# Side-chain replacements in a minibinder against ThiS

The target is the bacterial sulfur carrier protein ThiS.

Target sequence: MKIKLNGSEIEVSENISVLELMRMKEFDPGKYVAIVNDDVVPRSKISEITLKKGDEVEIITMMGGG

Starting binder sequence: MRILRIYYSERSRRLYIELDDGSFLVFDVDKGELTAYDNPEPGQVITVRKISDNIVRISMNGKSVDLDLKNKEDLDVEEIIRILNQ

Modelled complex:
């Protein structure tokens, strides 16, 4: 299925979780947060929230590099 | 209640404040609007205000710190968080 990640369309497996997407793209969940369709995904929920076709995902890092 | 991390999206110009209970506050810099996610209580004790187009003031525990979003690399964000959590 196709989703938009940080403004670019990509192909991913159906029912991919936010955590799986972060791992596949090498975004360390300890340093990055995911926003799905303008909704922030709490760190405790990234393994249980799954993406749908056409979802818009933004993955951003913490300020200060920490 | 403690602030754990602060994130900023230049694309959306939104500031995300992660709290120790896993909840978030989200501040839209252009609209000057603060929204609480999952738990409204943090929005009652933490204030966020737009000072100018690229300067945001965060206040907690009687302390205030200004974030200069155009010079993020010069910010000591860990120190800012430590001050606000005192």
């Amino acid at each position: 299925m196709k989703i938009k990640l940080n403004g670019s369309e990509i192909e991913v497996s159906e029912n991919i979780s936010v955590l799986e997407l972060m791992r596949m793209k090498e975004f360390d969940p300890g340093k990055y947060v995911a926003i799905v369709n303008d909704d922030v995904v709490p760190r405790s929920k990234i393994s249980e929230i799954t993406l749908k076709k056409g979802d818009e995902v933004e993955i951003i890092t913490m300020m200060g590099g920490g | 209640m403690r602030i754990l991390r602060i994130y900023y999206s230049e694309r959306s110009r939104r500031l995300y404040i992660e709290l120790d209970d896993g909840s978030f506050l989200v501040f839209d810099v252009d609209k000057g609007e603060l929204t609480a996610y999952d738990n409204p209580e943090p929005g009652q004790v933490i204030t966020v205000r737009k000072i100018s187009d690229n300067i945001v003031r965060i206040s907690m525990n009687g302390k205030s710190v200004d974030l200069d979003l155009k010079n993020k690399e010069d910010l000591d964000v860990e120190e800012i968080i430590r001050i606000l959590n005192q």

All structures and binding outcomes below are computed, not measured in experiments.

## The first strand and the loops

With Y7W/K72Y in place, the target is predicted to be engaged far worse than by the starting design, which remains the parent. In the parent, binder Tyr7 on the first strand lies against target Val33, Ile60, Thr61 and Met62 and hydrogen-bonds to target Arg43, while binder loop residue Lys72 rests on target Met63. The variant cannot be placed reliably on the target. Tryptophan may be too large for the site, but its effect cannot be separated from that of K72Y.

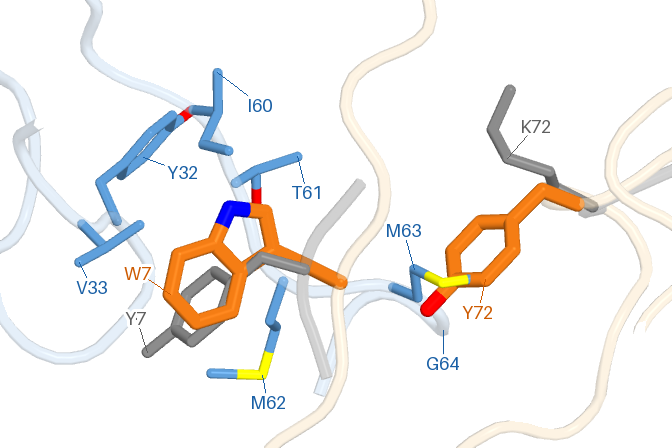
Y7W/K72Y laid onto the parent's pose near target Val33, Ile60, Met62 and Met63, with old side chains gray, new ones orange and target residues blue. Throughout, dashed lines are the polar contacts of just the one model drawn; only those that persist from model to model count as bonds in the text.

The verdict on Y37K is improved predicted binding, and the variant becomes the parent. Binder Tyr37, in a loop, hydrogen-bonds to target Asp39 and lies against it and target Val40, whereas the lysine only grazes Asp39. Elsewhere, binder Tyr7 gains contact with target Tyr32, and binder Arg14 loses its salt bridge to target Asp38. These contacts do not readily explain the gain, although a positive charge may suit this acidic target loop.

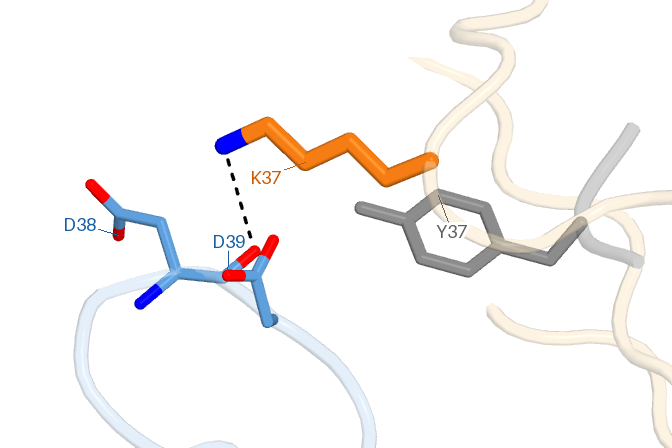
Y37K beside target Asp38 and Asp39, with the old binder laid onto the new pose.

The replacement S12G lowers predicted affinity and is not kept. Binder loop residue Ser12 lightly touches target Glu58, while glycine has no stable contact. Binder Arg14 recovers its salt bridge to target Asp38, but binder Tyr7 loses target Tyr32. Because glycine allows more backbone conformations, a looser loop may contribute to the loss.

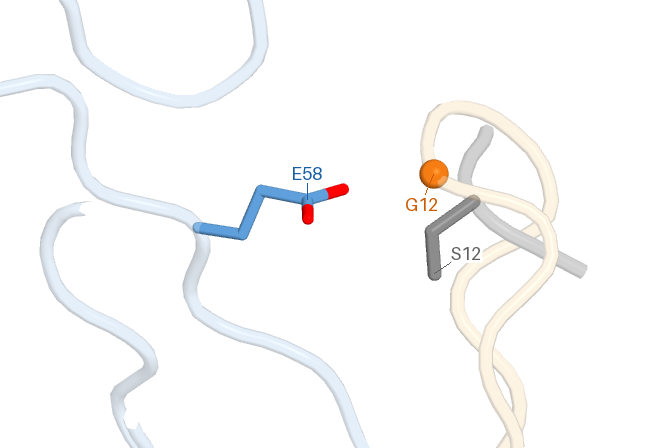
S12G near target Glu58.

Following I6W/D38E, the binder is expected to bind far more weakly, so the parent stands. Like the isoleucine, binder Trp6 forms a backbone hydrogen bond with target Met63 and leans against that residue. Binder loop position 38 has no lasting target contact as either aspartate or glutamate. Binder Tyr7 again loses target Tyr32. The bulky indole may disturb the seating of the first strand, but neither replacement is tested alone.

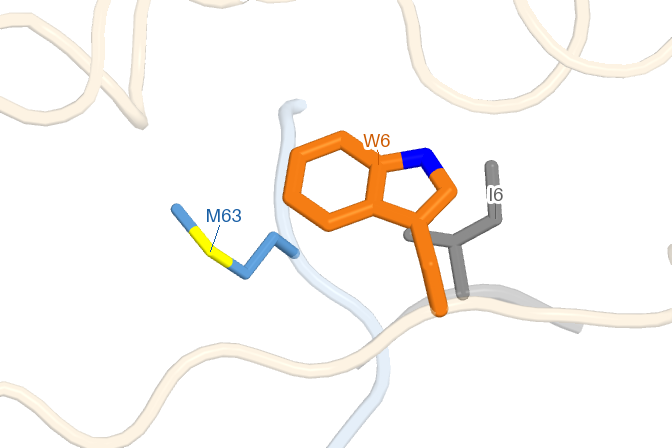
I6W beside target Met63.

The I6L/Y7F variant is predicted to bind the target better and is carried forward. Binder Leu6 preserves both the backbone hydrogen bond and the packing with target Met63. Binder Phe7 gives up the hydrogen bond to target Arg43 but still covers target Tyr32, Val33, Ile60, Thr61 and Met62, which suggests that this largely nonpolar patch needs the ring more than the hydroxyl. Binder Lys72 loses contact with target Met63. This comparison alone does not assign the gain to either replacement.

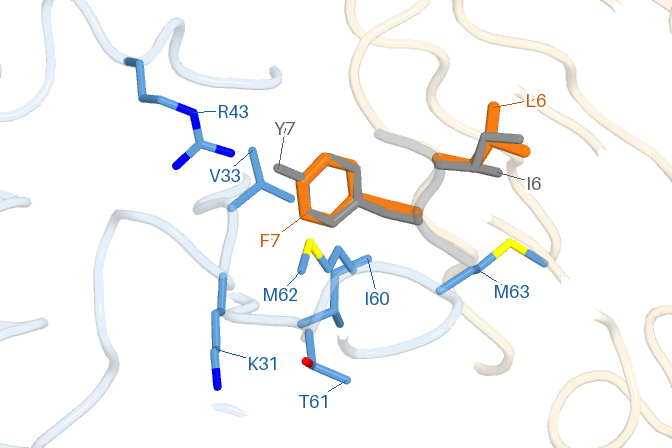
I6L/Y7F among target Val33, Arg43, Ile60, Thr61, Met62 and Met63.

## Around target Met62, Met63 and Glu58

With R5D in place, modelled engagement of the target is far worse than in the parent, and the variant is dropped. Binder Arg5, on the first strand, lies against target Met62 despite the nearby positive charge of target Arg43. Aspartate removes that repulsion but only brushes either residue. Binder Val77 also trades contact with target Gly64 for target Met62. The packing offered by the long arginine side chain appears to matter more than the charge mismatch.

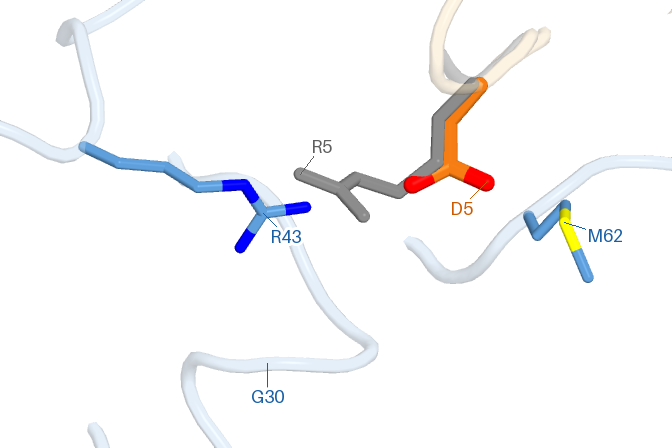
R5D near target Gly30, Arg43 and Met62.

For L6M/Y8F, the computed verdict is essentially unchanged binding, and the parent is retained. Binder Met6 keeps the backbone hydrogen bond to target Met63 but loses the packing that leucine provides. Binder Phe8 meets the same methionine, as Tyr8 does, and binder Lys72 regains contact with it. The two replacements may each be neutral or may offset one another.

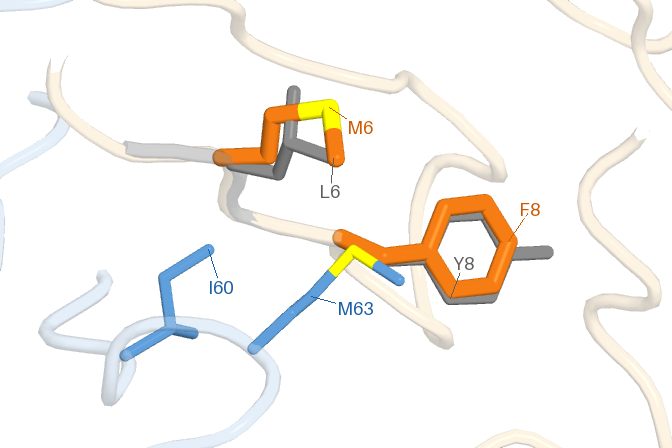
L6M/Y8F near target Ile60 and Met63.

The replacement E78T leaves predicted affinity about the same and is not adopted. Binder position 78 lies in the second helix and makes no persistent target contact with either side chain, consistent with its charge mattering little to the interface.

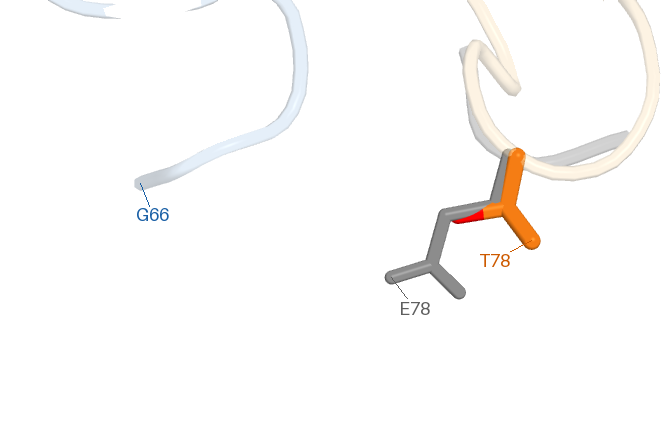
E78T shown with target Gly66.

Following R11Y, the binder is predicted to hold the target more weakly, so the arginine stays. From its loop, binder Arg11 forms salt bridges with target Asp38 and Glu58. Tyrosine is uncharged and makes only glancing contact with Glu58, so the lost charge pairing is the likely cost.

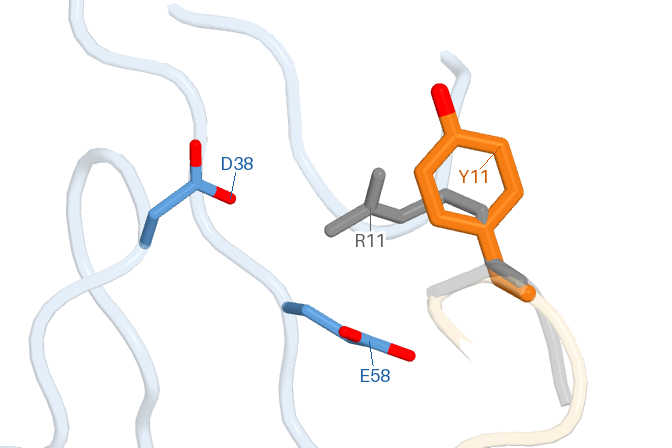
R11Y near target Asp38 and Glu58.

The L15R/V77I variant is discarded, as its predicted binding is far worse. In the parent, binder Leu15 on the second strand just reaches target Met63, and binder Val77 on the second helix sits against target Met63 and Gly64. No dependable bound arrangement emerges for the variant. A charge at a nonpolar position, extra bulk at position 77, or both could be responsible.

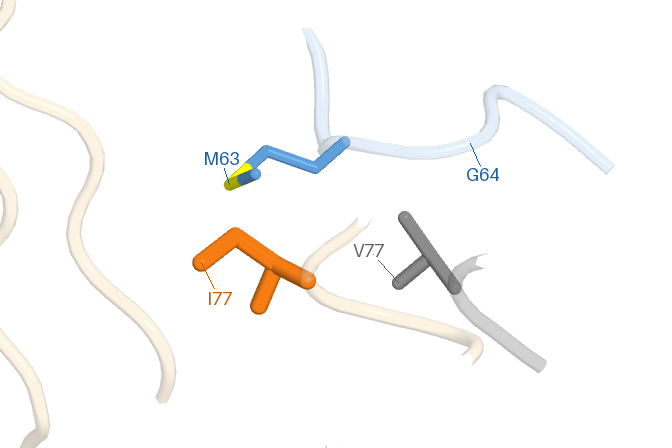
V77I near target Met63 and Gly64, with the variant laid onto the parent's pose.

With R5G in place, the target is expected to be engaged less well than by the parent, which is kept. Binder Gly5 scarcely reaches target Met62, binder Phe7 loses target Tyr32, and binder Val77 again exchanges target Gly64 for Met62. Binder Lys72 gains contact with target Met63 and binder Leu75 gains a backbone hydrogen bond to target Gly65, apparently without compensating. As with aspartate, the result points to a need for reach at position 5.

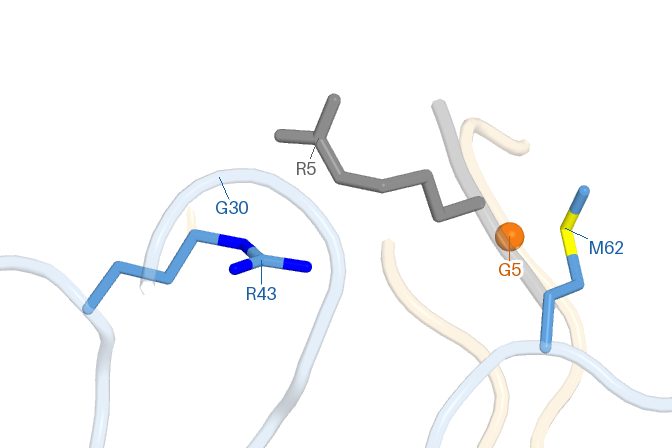
R5G near target Gly30, Arg43 and Met62.

The verdict on L6I is greatly reduced predicted binding, and leucine is retained. This reversion isolates one half of I6L/Y7F and shows that binder Leu6 matters when Phe7 is present. Both isomers touch target Met63 and form the backbone hydrogen bond with it, so the contacts do not explain the difference. Isoleucine branches closer to the backbone and may fit less comfortably, a reading consistent with the tolerance of unbranched methionine in L6M/Y8F.

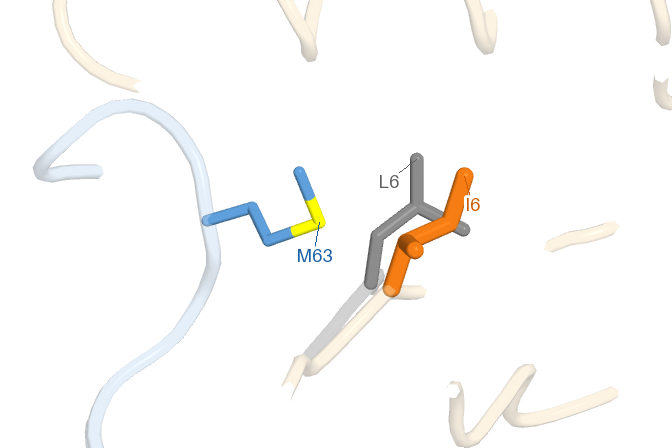
L6I beside target Met63.

## The binder's helices and central strand positions

The replacement V77E sharply lowers computed affinity and is rejected. Binder Val77 fits against target Met63 and Gly64, whereas glutamate leaves both and only skims target Met62. Binder Arg5 gains a hydrogen bond to the backbone of target Gly30, and binder Arg11 gains packing against target Glu58. These additions probably cannot make up for exchanging a nonpolar contact for a carboxylate that prefers water.

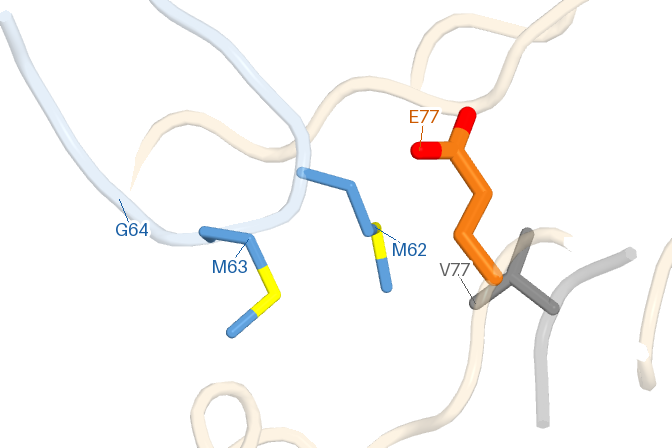
V77E near target Met62, Met63 and Gly64.

Following F7L/S9A, the binder is modelled as binding far more weakly, and the parent stands. Of the broad target patch under binder Phe7, leucine retains only Val33. Binder Ala9 touches target Ile60 but cannot make the hydrogen bond that Ser9 donates to target Glu58. Packing is also lost between binder Leu6 and target Met63, and between binder Phe24 and target Val33. Both first-strand replacements remove interactions, so either may contribute.

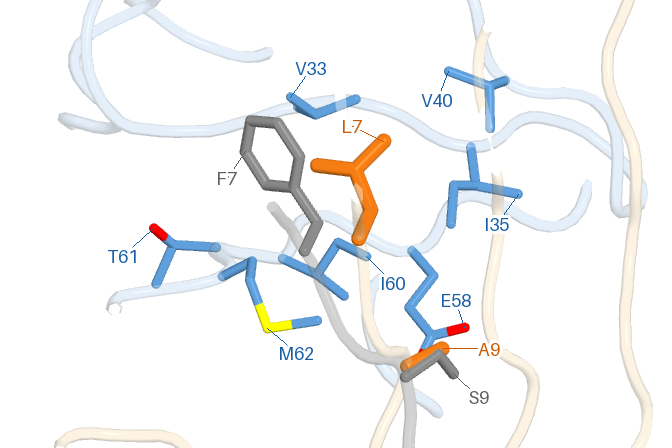
F7L/S9A among target Val33, Glu58, Ile60, Thr61 and Met62.

The V77L variant is set aside, with far worse predicted binding. Binder Leu77 still meets target Met63 but loses the contact valine makes with target Gly64. Since leucine and glutamate both fare poorly, nonpolar character alone seems insufficient, and the site probably favors the compact shape of valine.

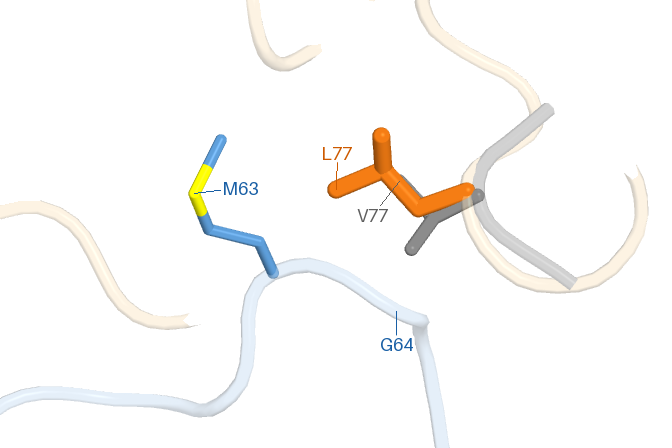
V77L near target Met63 and Gly64.

With F7L/F24S in place, predicted engagement is far poorer than in the parent, and neither replacement is kept. Binder Leu7 reaches target Val33, Val40 and Met62, but no longer Tyr32, Ile60 or Thr61. On the third strand, binder Phe24 covers target Val33 and Val40, whereas serine hardly reaches Val40.

The binder also shifts on the target. Its Leu6 loses both the backbone hydrogen bond and the packing with target Met63, and its Glu18 loses a salt bridge to target Arg43. New contacts join binder Arg11 to target Asn6 and binder Tyr16 to target Asp38. The two rings may together hold the binder in position, although their separate shares are unresolved.

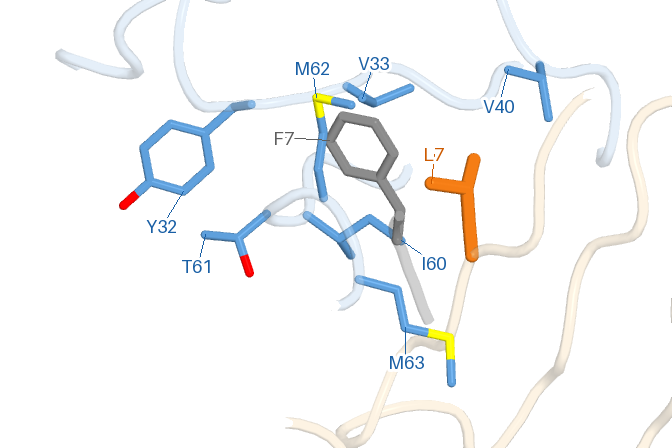
F7L among target Tyr32, Val33, Val40, Ile60 and Met62.

The computed verdict on Y8F/G43L is improved binding, and both replacements are carried forward. Binder Phe8 rests against target Met63 as the tyrosine does, and binder Lys72 regains contact with that methionine. Binder position 43, in the first helix, has no stable target contact as glycine or leucine. A less polar ring may suit the methionine, and leucine may stabilize the helix. Neither is isolated, however, and Y8F brings no net gain when paired with L6M.

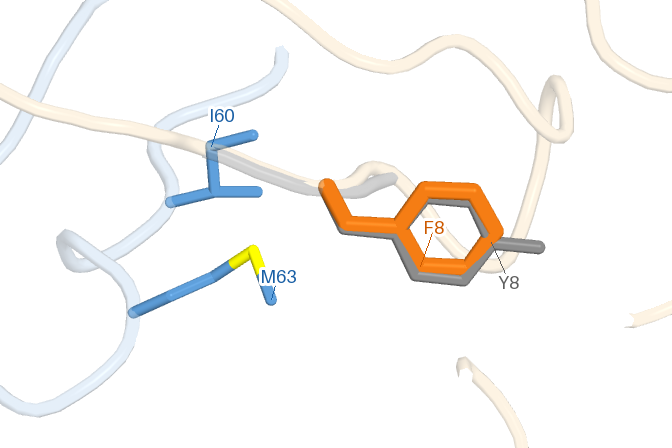
Y8F near target Ile60 and Met63.

## The whole interface

The best design overall carries I6L/Y7F/Y8F/Y37K/G43L. It is predicted to bind far better than the starting design, and its interface is modelled with confidence.

Final binder sequence: MRILRLFFSERSRRLYIELDDGSFLVFDVDKGELTAKDNPEPLQVITVRKISDNIVRISMNGKSVDLDLKNKEDLDVEEIIRILNQ

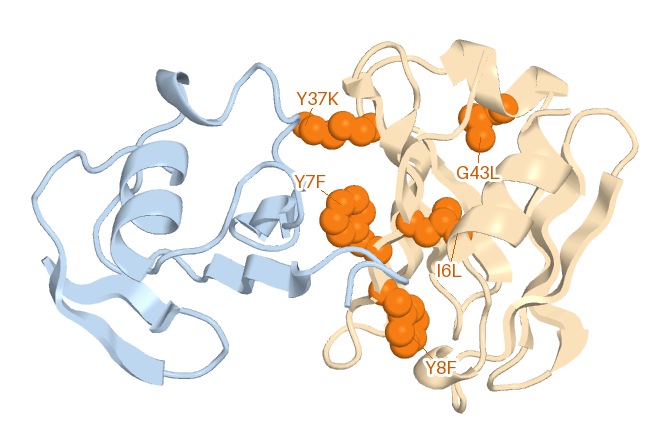
The whole final complex, with the target pale blue, the binder pale orange and the side chains that differ from the start as orange spheres.

The predictions favor a binder whose first strand hydrogen-bonds to the backbone of target Met63 and covers the adjacent nonpolar surface. Leucine is preferred at binder position 6, and phenylalanine suits position 7, where it spans target Tyr32, Val33, Ile60, Thr61 and Met62. Binder Phe8, Leu67, Lys72 and a compact Val77 gather around target Met63, while the long side chain of binder Arg5 reaches target Met62. The rings of binder Tyr16 and Phe24 extend the coverage to target Ile35, Val40 and Pro42.

Around this core, the predictions favor polar partners for the target's charges. Binder Arg11 pairs with target Asp38 and Glu58, binder Ser9 hydrogen-bonds to target Glu58, and binder Glu18 pairs with target Arg43. In the final model, binder Lys37 also forms a salt bridge with target Asp39.

The predictions disfavor shortening binder Arg5, exchanging Arg11 for tyrosine, and placing glycine at binder position 12, isoleucine at position 6, or a larger or charged residue at position 77. Tryptophan at binder position 6 or 7 and loss of the ring at position 7 or 24 also look best avoided, although that evidence comes only from paired replacements.